The target was a DUF1104 domain-containing protein from an unclassified Helicobacter.

Target sequence: MKKYFVCLFLLFATVCVADNWRDLNELHKDLKNVGLDDVQEKAVKKLFKQYHHQLKDWWKANGQTDALIMRFFSQEGFNIEEIKNKLNNIHHKKIKLDLDFLQELHSILNEEQRCKISKEFGEDD

Starting minibinder sequence: SSLAVSAAQLAQLQEHLPSFASILEWISESSSSSEDEEDNEEFRRDYEDFEAFVEEQAALRARRLAQ

Predicted complex (target, then binder):
């Protein structure tokens, strides 16, 4: 059963996106192979530095949000609506930083390069 | 109070570290100016700060599991 880790139910969405752009190791590898010119390569490197900084800040904020929610859980007045708002806020921040990354990457690459990247991550017919 | 991410979140953090180490090497390979070197050093320090954060989270989780 260990080899059948089909209990990846908690990650079932990642089965659809497991080989996608969120795997930065794979994305970086594919970007090295799409024929970036010097200007594009510098822009992509700058983008990855910026994205890493944003991810770091987000992970720290996400941990603080989780800790705060558990403090609310320990209290008599358990305000679900306030917790929902905090969770929505932190998740919306993640969505925004990811989409900003994709939008910038899209603007740096040309159509042929974008097709190469899309094909490497979306080998679905 | 100490922050503790879930096991799934910690696994994601630990997966990101090797990716960024690879990217750090790539960024360093084509440095062409002193401004690029300063940006790369800032990024390296930022990566090390993140690495320390991930290690702290792993230690917190390991301590909780040992209880």
């Amino acid at each position: 059963m260990k080899k059948y880790f089909v209990c990846l139910f908690l990650l079932f969405a990642t089965v659809c996106v497991a080989d996608n752009w969120r795997d930065l190791n794979e994305l970086h590898k594919d970007l090295k192979n799409v024929g970036l010119d010097d200007v594009q390569e510098k822009a992509v490197k700058k983008l990855f530095k910026q994205y890493h900084h944003q991810l770091k800040d987000w992970w720290k904020a996400n941990g603080q949000t989780d800790a705060l929610i558990m403090r609310f859980f320990s209290q008599e007045g358990f305000n679900i609506e306030e917790i929902k708002n905090k969770l929505n806020n932190i998740h919306h921040k993640k969505i925004k930083l990811d989409l900003d990354f994709l939008q910038e990457l899209h603007s740096i690459l040309n159509e042929e390069q974008r097709c190469k990247i899309s094909k490497e991550f979306g080998e679905d017919d | 109070s100490s922050l503790a991410v879930s096991a799934a979140q910690l696994a994601q953090l630990q997966e990101h570290l090797p990716s960024f180490a690879s990217i750090l090497e790539w960024i360093s390979e084509s440095s062409s100016s002193s401004e690029d070197e300063e940006d790369n050093e800032e990024f390296r320090r930022d990566y090390e700060d993140f690495e320390a954060f991930v290690e702290e989270q792993a230690a917190l989780r390991a301590r909780r599991l040992a209880q």

All structures and outcomes below were computed by structure prediction, and none was tested experimentally.

The first mutant of the binder was Ser1→Asp/Trp26→Glu. Ser1 had no stable contact, whereas Trp26, in helix 1, lay against target His28, Glu41 and Lys45 and hydrogen-bonded to the latter two. Predicted affinity decreased, and the starting design remained the reference. No reliable pose emerged, plausibly because glutamate removed a broad ring and put negative charge near target Glu41.

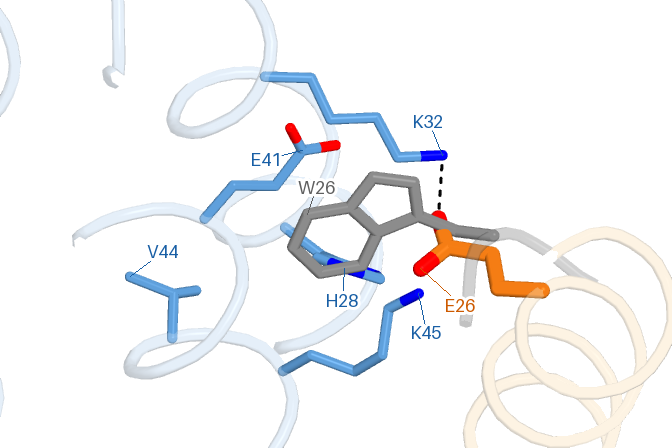
Trp26→Glu near target His28, Glu41 and Lys45, with the old side chain gray, the new one orange and target residues blue. Throughout, dashed lines are the polar contacts of just the one model drawn; the description keeps to bonds found in a majority of the models.

In Phe20→Leu/Asp39→Pro, the original phenylalanine in helix 1 touched target Leu24 and His52, and the aspartate in helix 2 grazed target Lys49. Computed binding went down. The binder could not be placed with confidence. Proline may have disrupted helix 2, although the smaller side chain at position 20 could also have contributed.

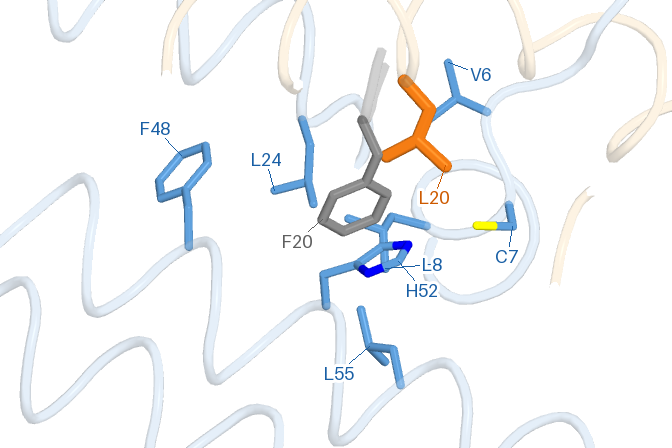
Phe20→Leu with target Leu24, Phe48, His52 and Leu55.

Leu13→Phe/Ser30→His replaced a helix 1 residue resting on target Trp59 and a loop residue at the margin of target Lys45. Predicted affinity was essentially unchanged, and the reference was kept. The binder shifted, with Phe13 meeting target Leu102 and His30 contacting target Glu41 and Lys45. New packing on target Phe101 and Phe121 apparently offset losses at Trp59, Leu24 and His28.

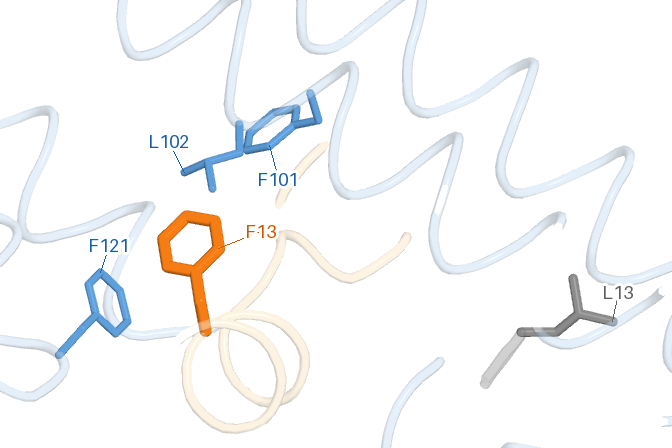
Leu13→Phe, with the old binder overlaid on the new pose, near target Phe101, Leu102 and Phe121.

His16→Phe/Asp39→Glu changed two residues that only brushed the target, at Leu55 and Lys49 respectively. The predicted effect was positive, and this mutant became the reference. Phe16, in helix 1, packed against target Leu24, His52, Leu55, Lys56 and Trp59, suggesting that a nonpolar ring suited this patch. The longer Glu39 formed a salt bridge with target Lys49, while binder Asp49 lost its bridges to target Lys56 and Lys60. Either mutation could have supplied the gain.

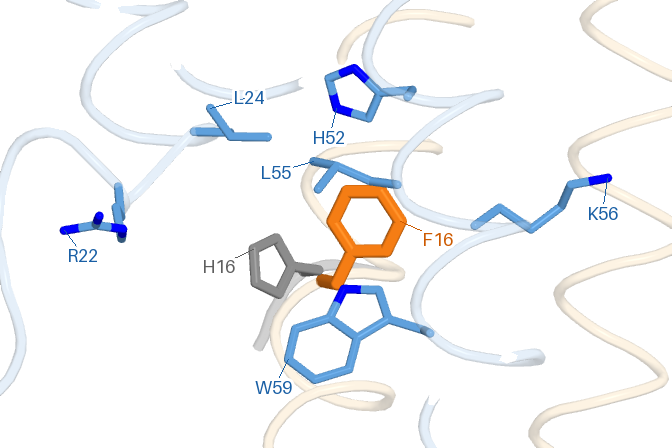
His16→Phe among target Leu24, His52, Leu55, Lys56 and Trp59.

Phe16→Leu/Trp26→Asn altered that newly placed ring and the tryptophan lying on target His28, Lys32, Val44 and Lys45. Predicted affinity fell sharply. No dependable pose remained, probably because two large packing surfaces had shrunk at once.

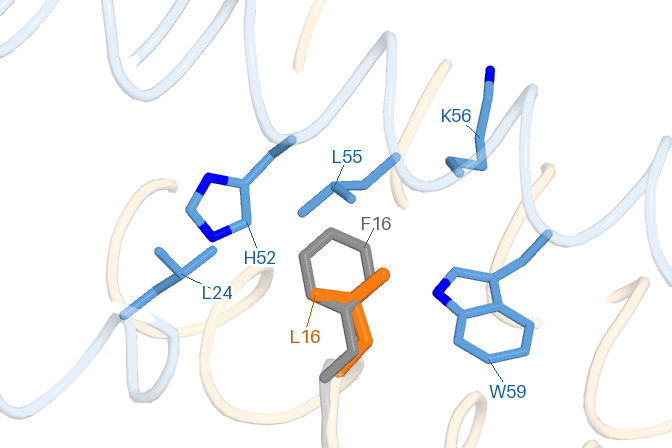
Phe16→Leu with target Leu24, His52, Leu55, Lys56 and Trp59.

Phe53→Tyr added a hydroxyl to a helix 2 ring that lay against target Lys60. Computed binding went up, making this the new reference. Tyr53 kept the packing and hydrogen-bonded to target Gln64, the likely source of the benefit. Binder Leu3 also gained contacts with target Gln64 and Leu68, and binder Phe50 with target Lys60.

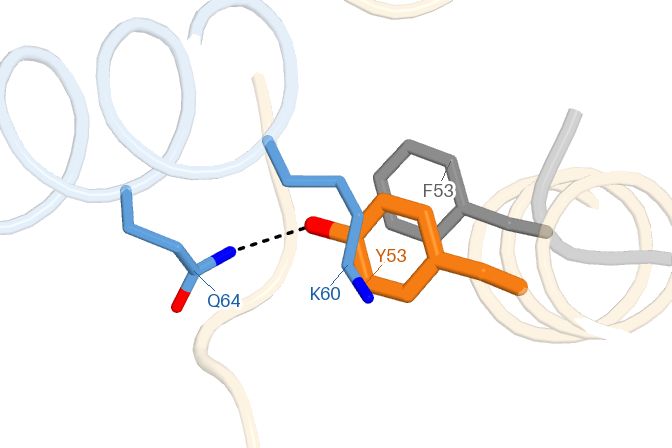
Phe53→Tyr beside target Lys60 and Gln64.

Pro18→Tyr/Glu39→Gln involved a helix 1 proline that skimmed target Asn25 and the glutamate paired with target Lys49. The predicted effect was neutral, and neither mutation was retained. Tyr18 stayed peripheral and Gln39 lost the salt bridge. Binder Leu3 and Val5 also lost contacts, perhaps balanced by gains at binder Phe20 and Ser22.

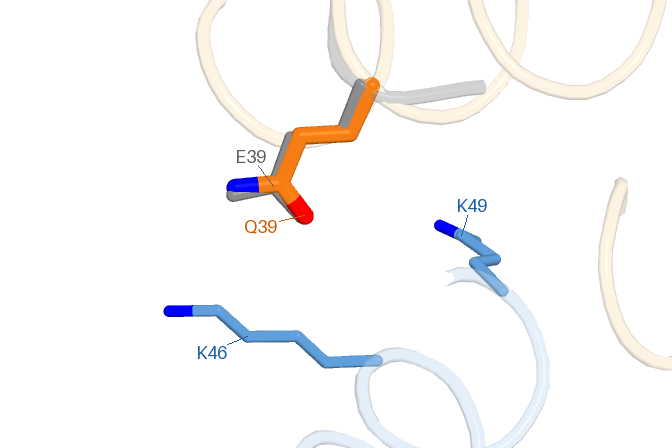
Glu39→Gln near target Lys46 and Lys49.

Before Leu13→Met/Phe20→Met, the leucine contacted target Trp59 and the phenylalanine target His52 and Lys56. Predicted affinity increased, and both mutations entered the reference. Met13 still touched Trp59, and Met20 touched only His52. Flexible methionines may have fitted these rings better, but the contacts did not account for the gain or show which mutation mattered.

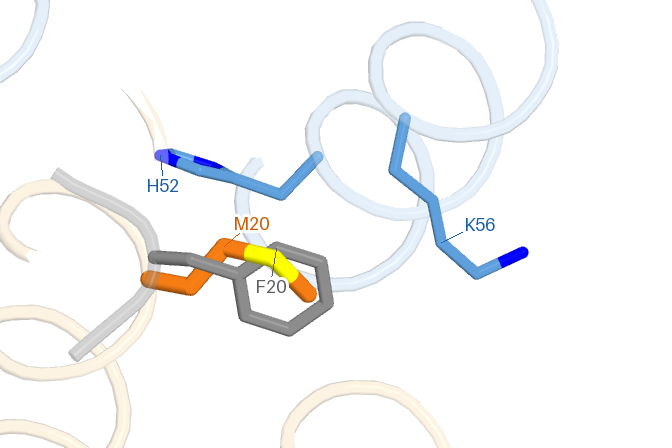
Phe20→Met with target His52 and Lys56.

Ser19→Thr/Ser22→Glu replaced two helix 1 serines that hydrogen-bonded to target His52 and His28, respectively. Computed binding held level, so the reference stood. Thr19 packed against His52 and Glu22 against target Asn25, which may have compensated for the two lost bonds.

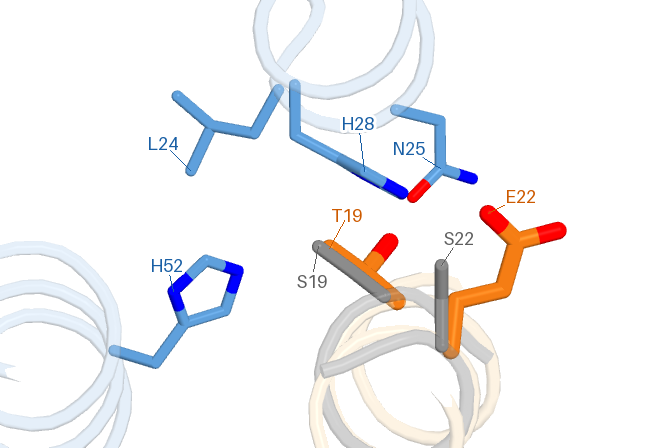
Ser19→Thr/Ser22→Glu near target Leu24, Asn25, His28 and His52.

In Ser2→Pro/Ile27→Tyr, the serine had scarcely reached target Gln64, while the isoleucine, late in helix 1, sat against target Lys45 and Lys49. Predicted affinity was lower. Pro2 made no lasting contact. Tyr27 touched both lysines, but its bulk may have disturbed helix 2, where binder Asp36 lost its salt bridge to target Lys42 and binder Asn40 its hydrogen bond to Lys49.

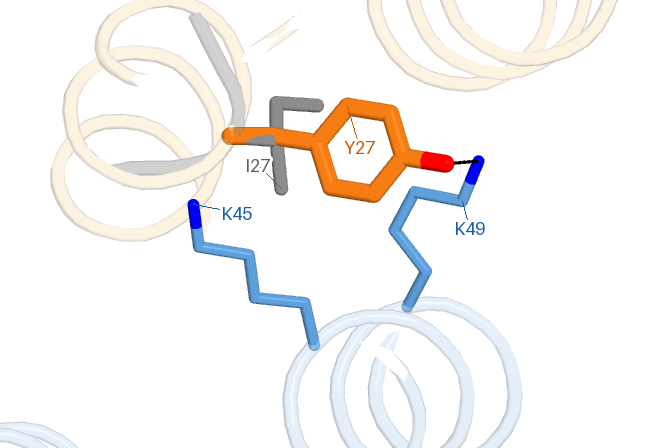
Ile27→Tyr with target Lys45 and Lys49.

Ile27→Tyr was then examined alone, replacing the same isoleucine on target Lys45 and Lys49. The predicted effect was negative. Although Tyr27 packed on both lysines and hydrogen-bonded to their backbone, binder Asn40 again lost its bond to Lys49. The ring thus appeared too large for this site, despite its added contacts.

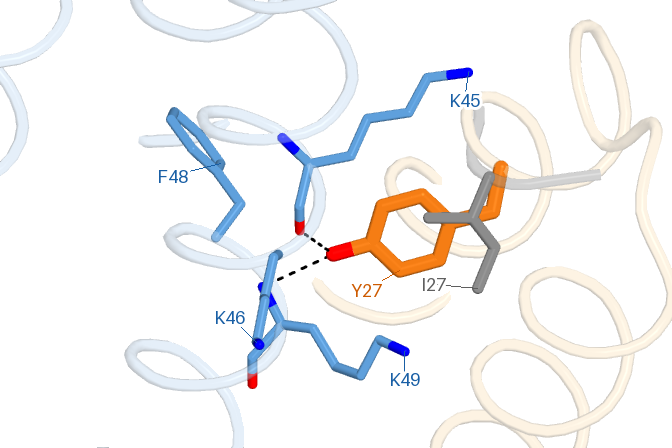
Ile27→Tyr near target Lys45, Lys46, Phe48 and Lys49.

Ser19→Thr/Ile27→Tyr combined that mutation with replacement of the serine bonded to target His52. Computed binding dropped steeply. Thr19 kept the bond and added packing on target Leu24 and Asn25, and Tyr27 stayed on the lysines. However, binder Leu3 lost target Gln64 and Leu68, and binder Trp26 lost target Phe48, suggesting that the pair seated helix 1 less well.

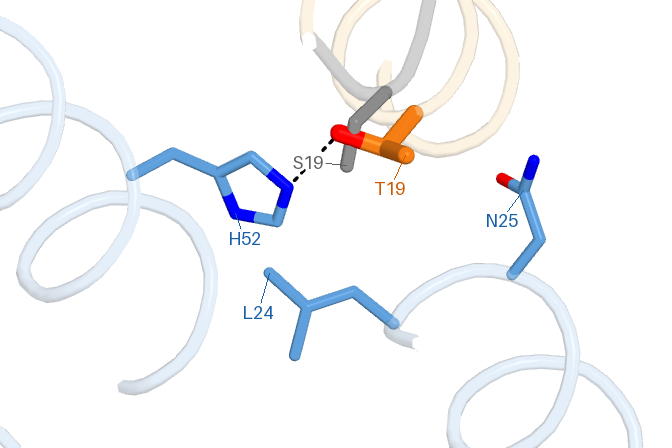
Ser19→Thr with target Leu24, Asn25 and His52.

Phe16→His/Glu29→Tyr changed the ring spanning target His52, Leu55, Lys56 and Trp59, together with a helix 1 glutamate paired with target Lys32. Predicted affinity decreased. His16 hydrogen-bonded to His52 but no longer reached Lys56 or Trp59, and Tyr29 had no consistent partner. Binder Leu3 and Val5 lost contacts too. Reduced packing and the missing salt bridge probably outweighed new bonds made by binder Gln9 and Trp26.

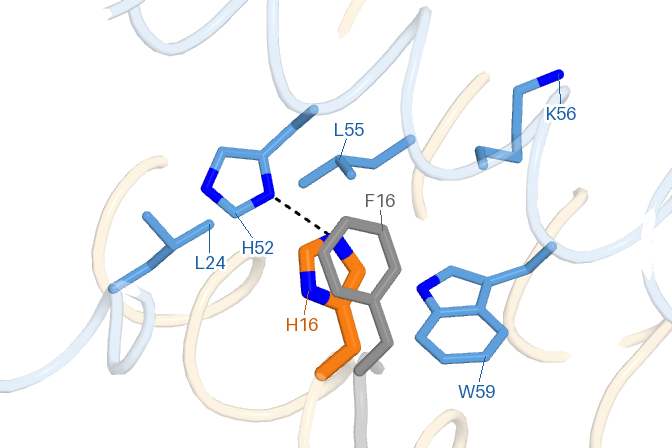
Phe16→His among target Leu24, His52, Leu55, Lys56 and Trp59.

Leu3→Met/Glu39→Leu altered an N-terminal loop residue that contacted target Gln64, Ala67, Leu68 and Arg71, along with the partner of target Lys49. Predicted affinity was much lower. Met3 retained only Ala67 and Arg71, Leu39 could form no salt bridge, and binder Tyr53 lost its bond to Gln64. Because Gln39 had been tolerated, loss of charge alone seemed an insufficient explanation. The loosened N-terminus or a nonpolar residue beside Lys49 may have contributed.

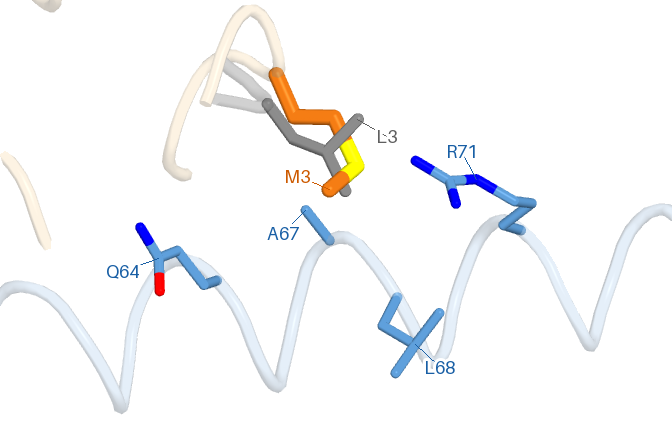
Leu3→Met with target Gln64, Ala67, Leu68 and Arg71.

Ala4→Val enlarged a loop residue in glancing contact with target Ala67. Computed binding showed no appreciable change, and the reference was kept. Val4 remained equally marginal, so its extra nonpolar surface presumably went unused.

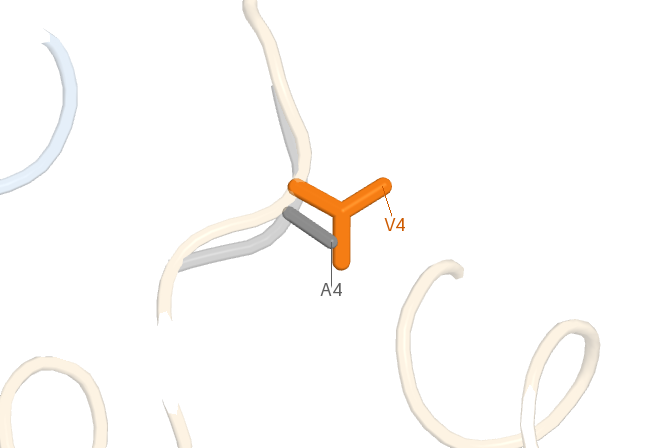
Ala4→Val, with no target residue close enough to be drawn.

Ser19→Thr was made by itself at the serine hydrogen-bonded to target His52. Predicted affinity stayed about the same, and the mutation was not adopted. Thr19 exchanged the bond for packing on target Leu24 and His52. The steep loss with Ser19→Thr/Ile27→Tyr therefore probably reflected the tyrosine and its combination with threonine.

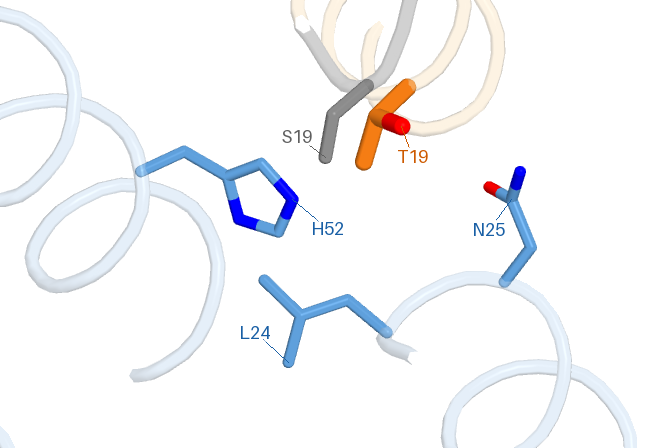
Ser19→Thr beside target Leu24, Asn25 and His52.

The best design overall carried Leu13→Met/His16→Phe/Phe20→Met/Asp39→Glu/Phe53→Tyr. Its interface was modelled with confidence, and its predicted affinity was far higher than that of the starting design.

Final sequence: SSLAVSAAQLAQMQEFLPSMASILEWISESSSSSEDEEENEEFRRDYEDFEAYVEEQAALRARRLAQ

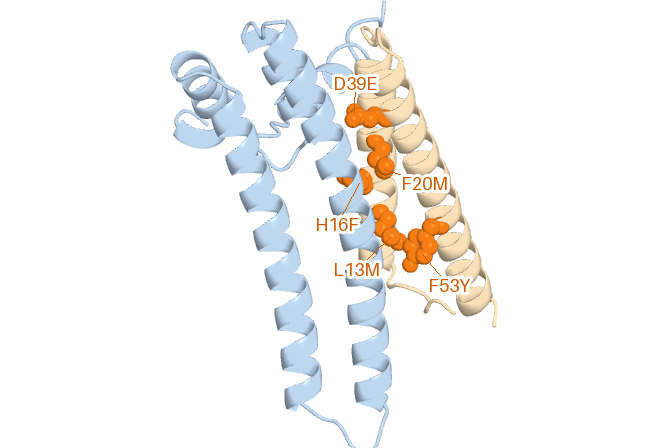
The final complex, with the target pale blue, the binder pale orange and side chains that differ from the start shown as orange spheres.

Overall, the predictions favored nonpolar packing from helix 1 onto the target's helical face. Binder position 16 preferred phenylalanine against target His52, Leu55, Lys56 and Trp59, flanked by methionines at 13 and 20. Trp26 covered the patch around target His28, Lys45 and Phe48, and compact Ile27 suited Lys45 and Lys49. At one end of the site, binder Leu3 lay on target Ala67, Leu68 and Arg71, while Tyr53 both packed on target Lys60 and bonded to Gln64. Around these contacts, binder Glu29, Asp36, Glu39 and Asp46 paired with target Lys32, Lys42, Lys49 and Lys56, respectively, although position 39 also tolerated glutamine. Binder positions 4, 18, 19 and 22 accepted the mutations tried without predicted benefit.

The predictions argued most directly against tyrosine at position 27. They also disfavored small polar or acidic residues at 26, leucine or histidine at 16, proline or leucine at 39, and methionine at 3, although each of these was assessed only alongside a second mutation.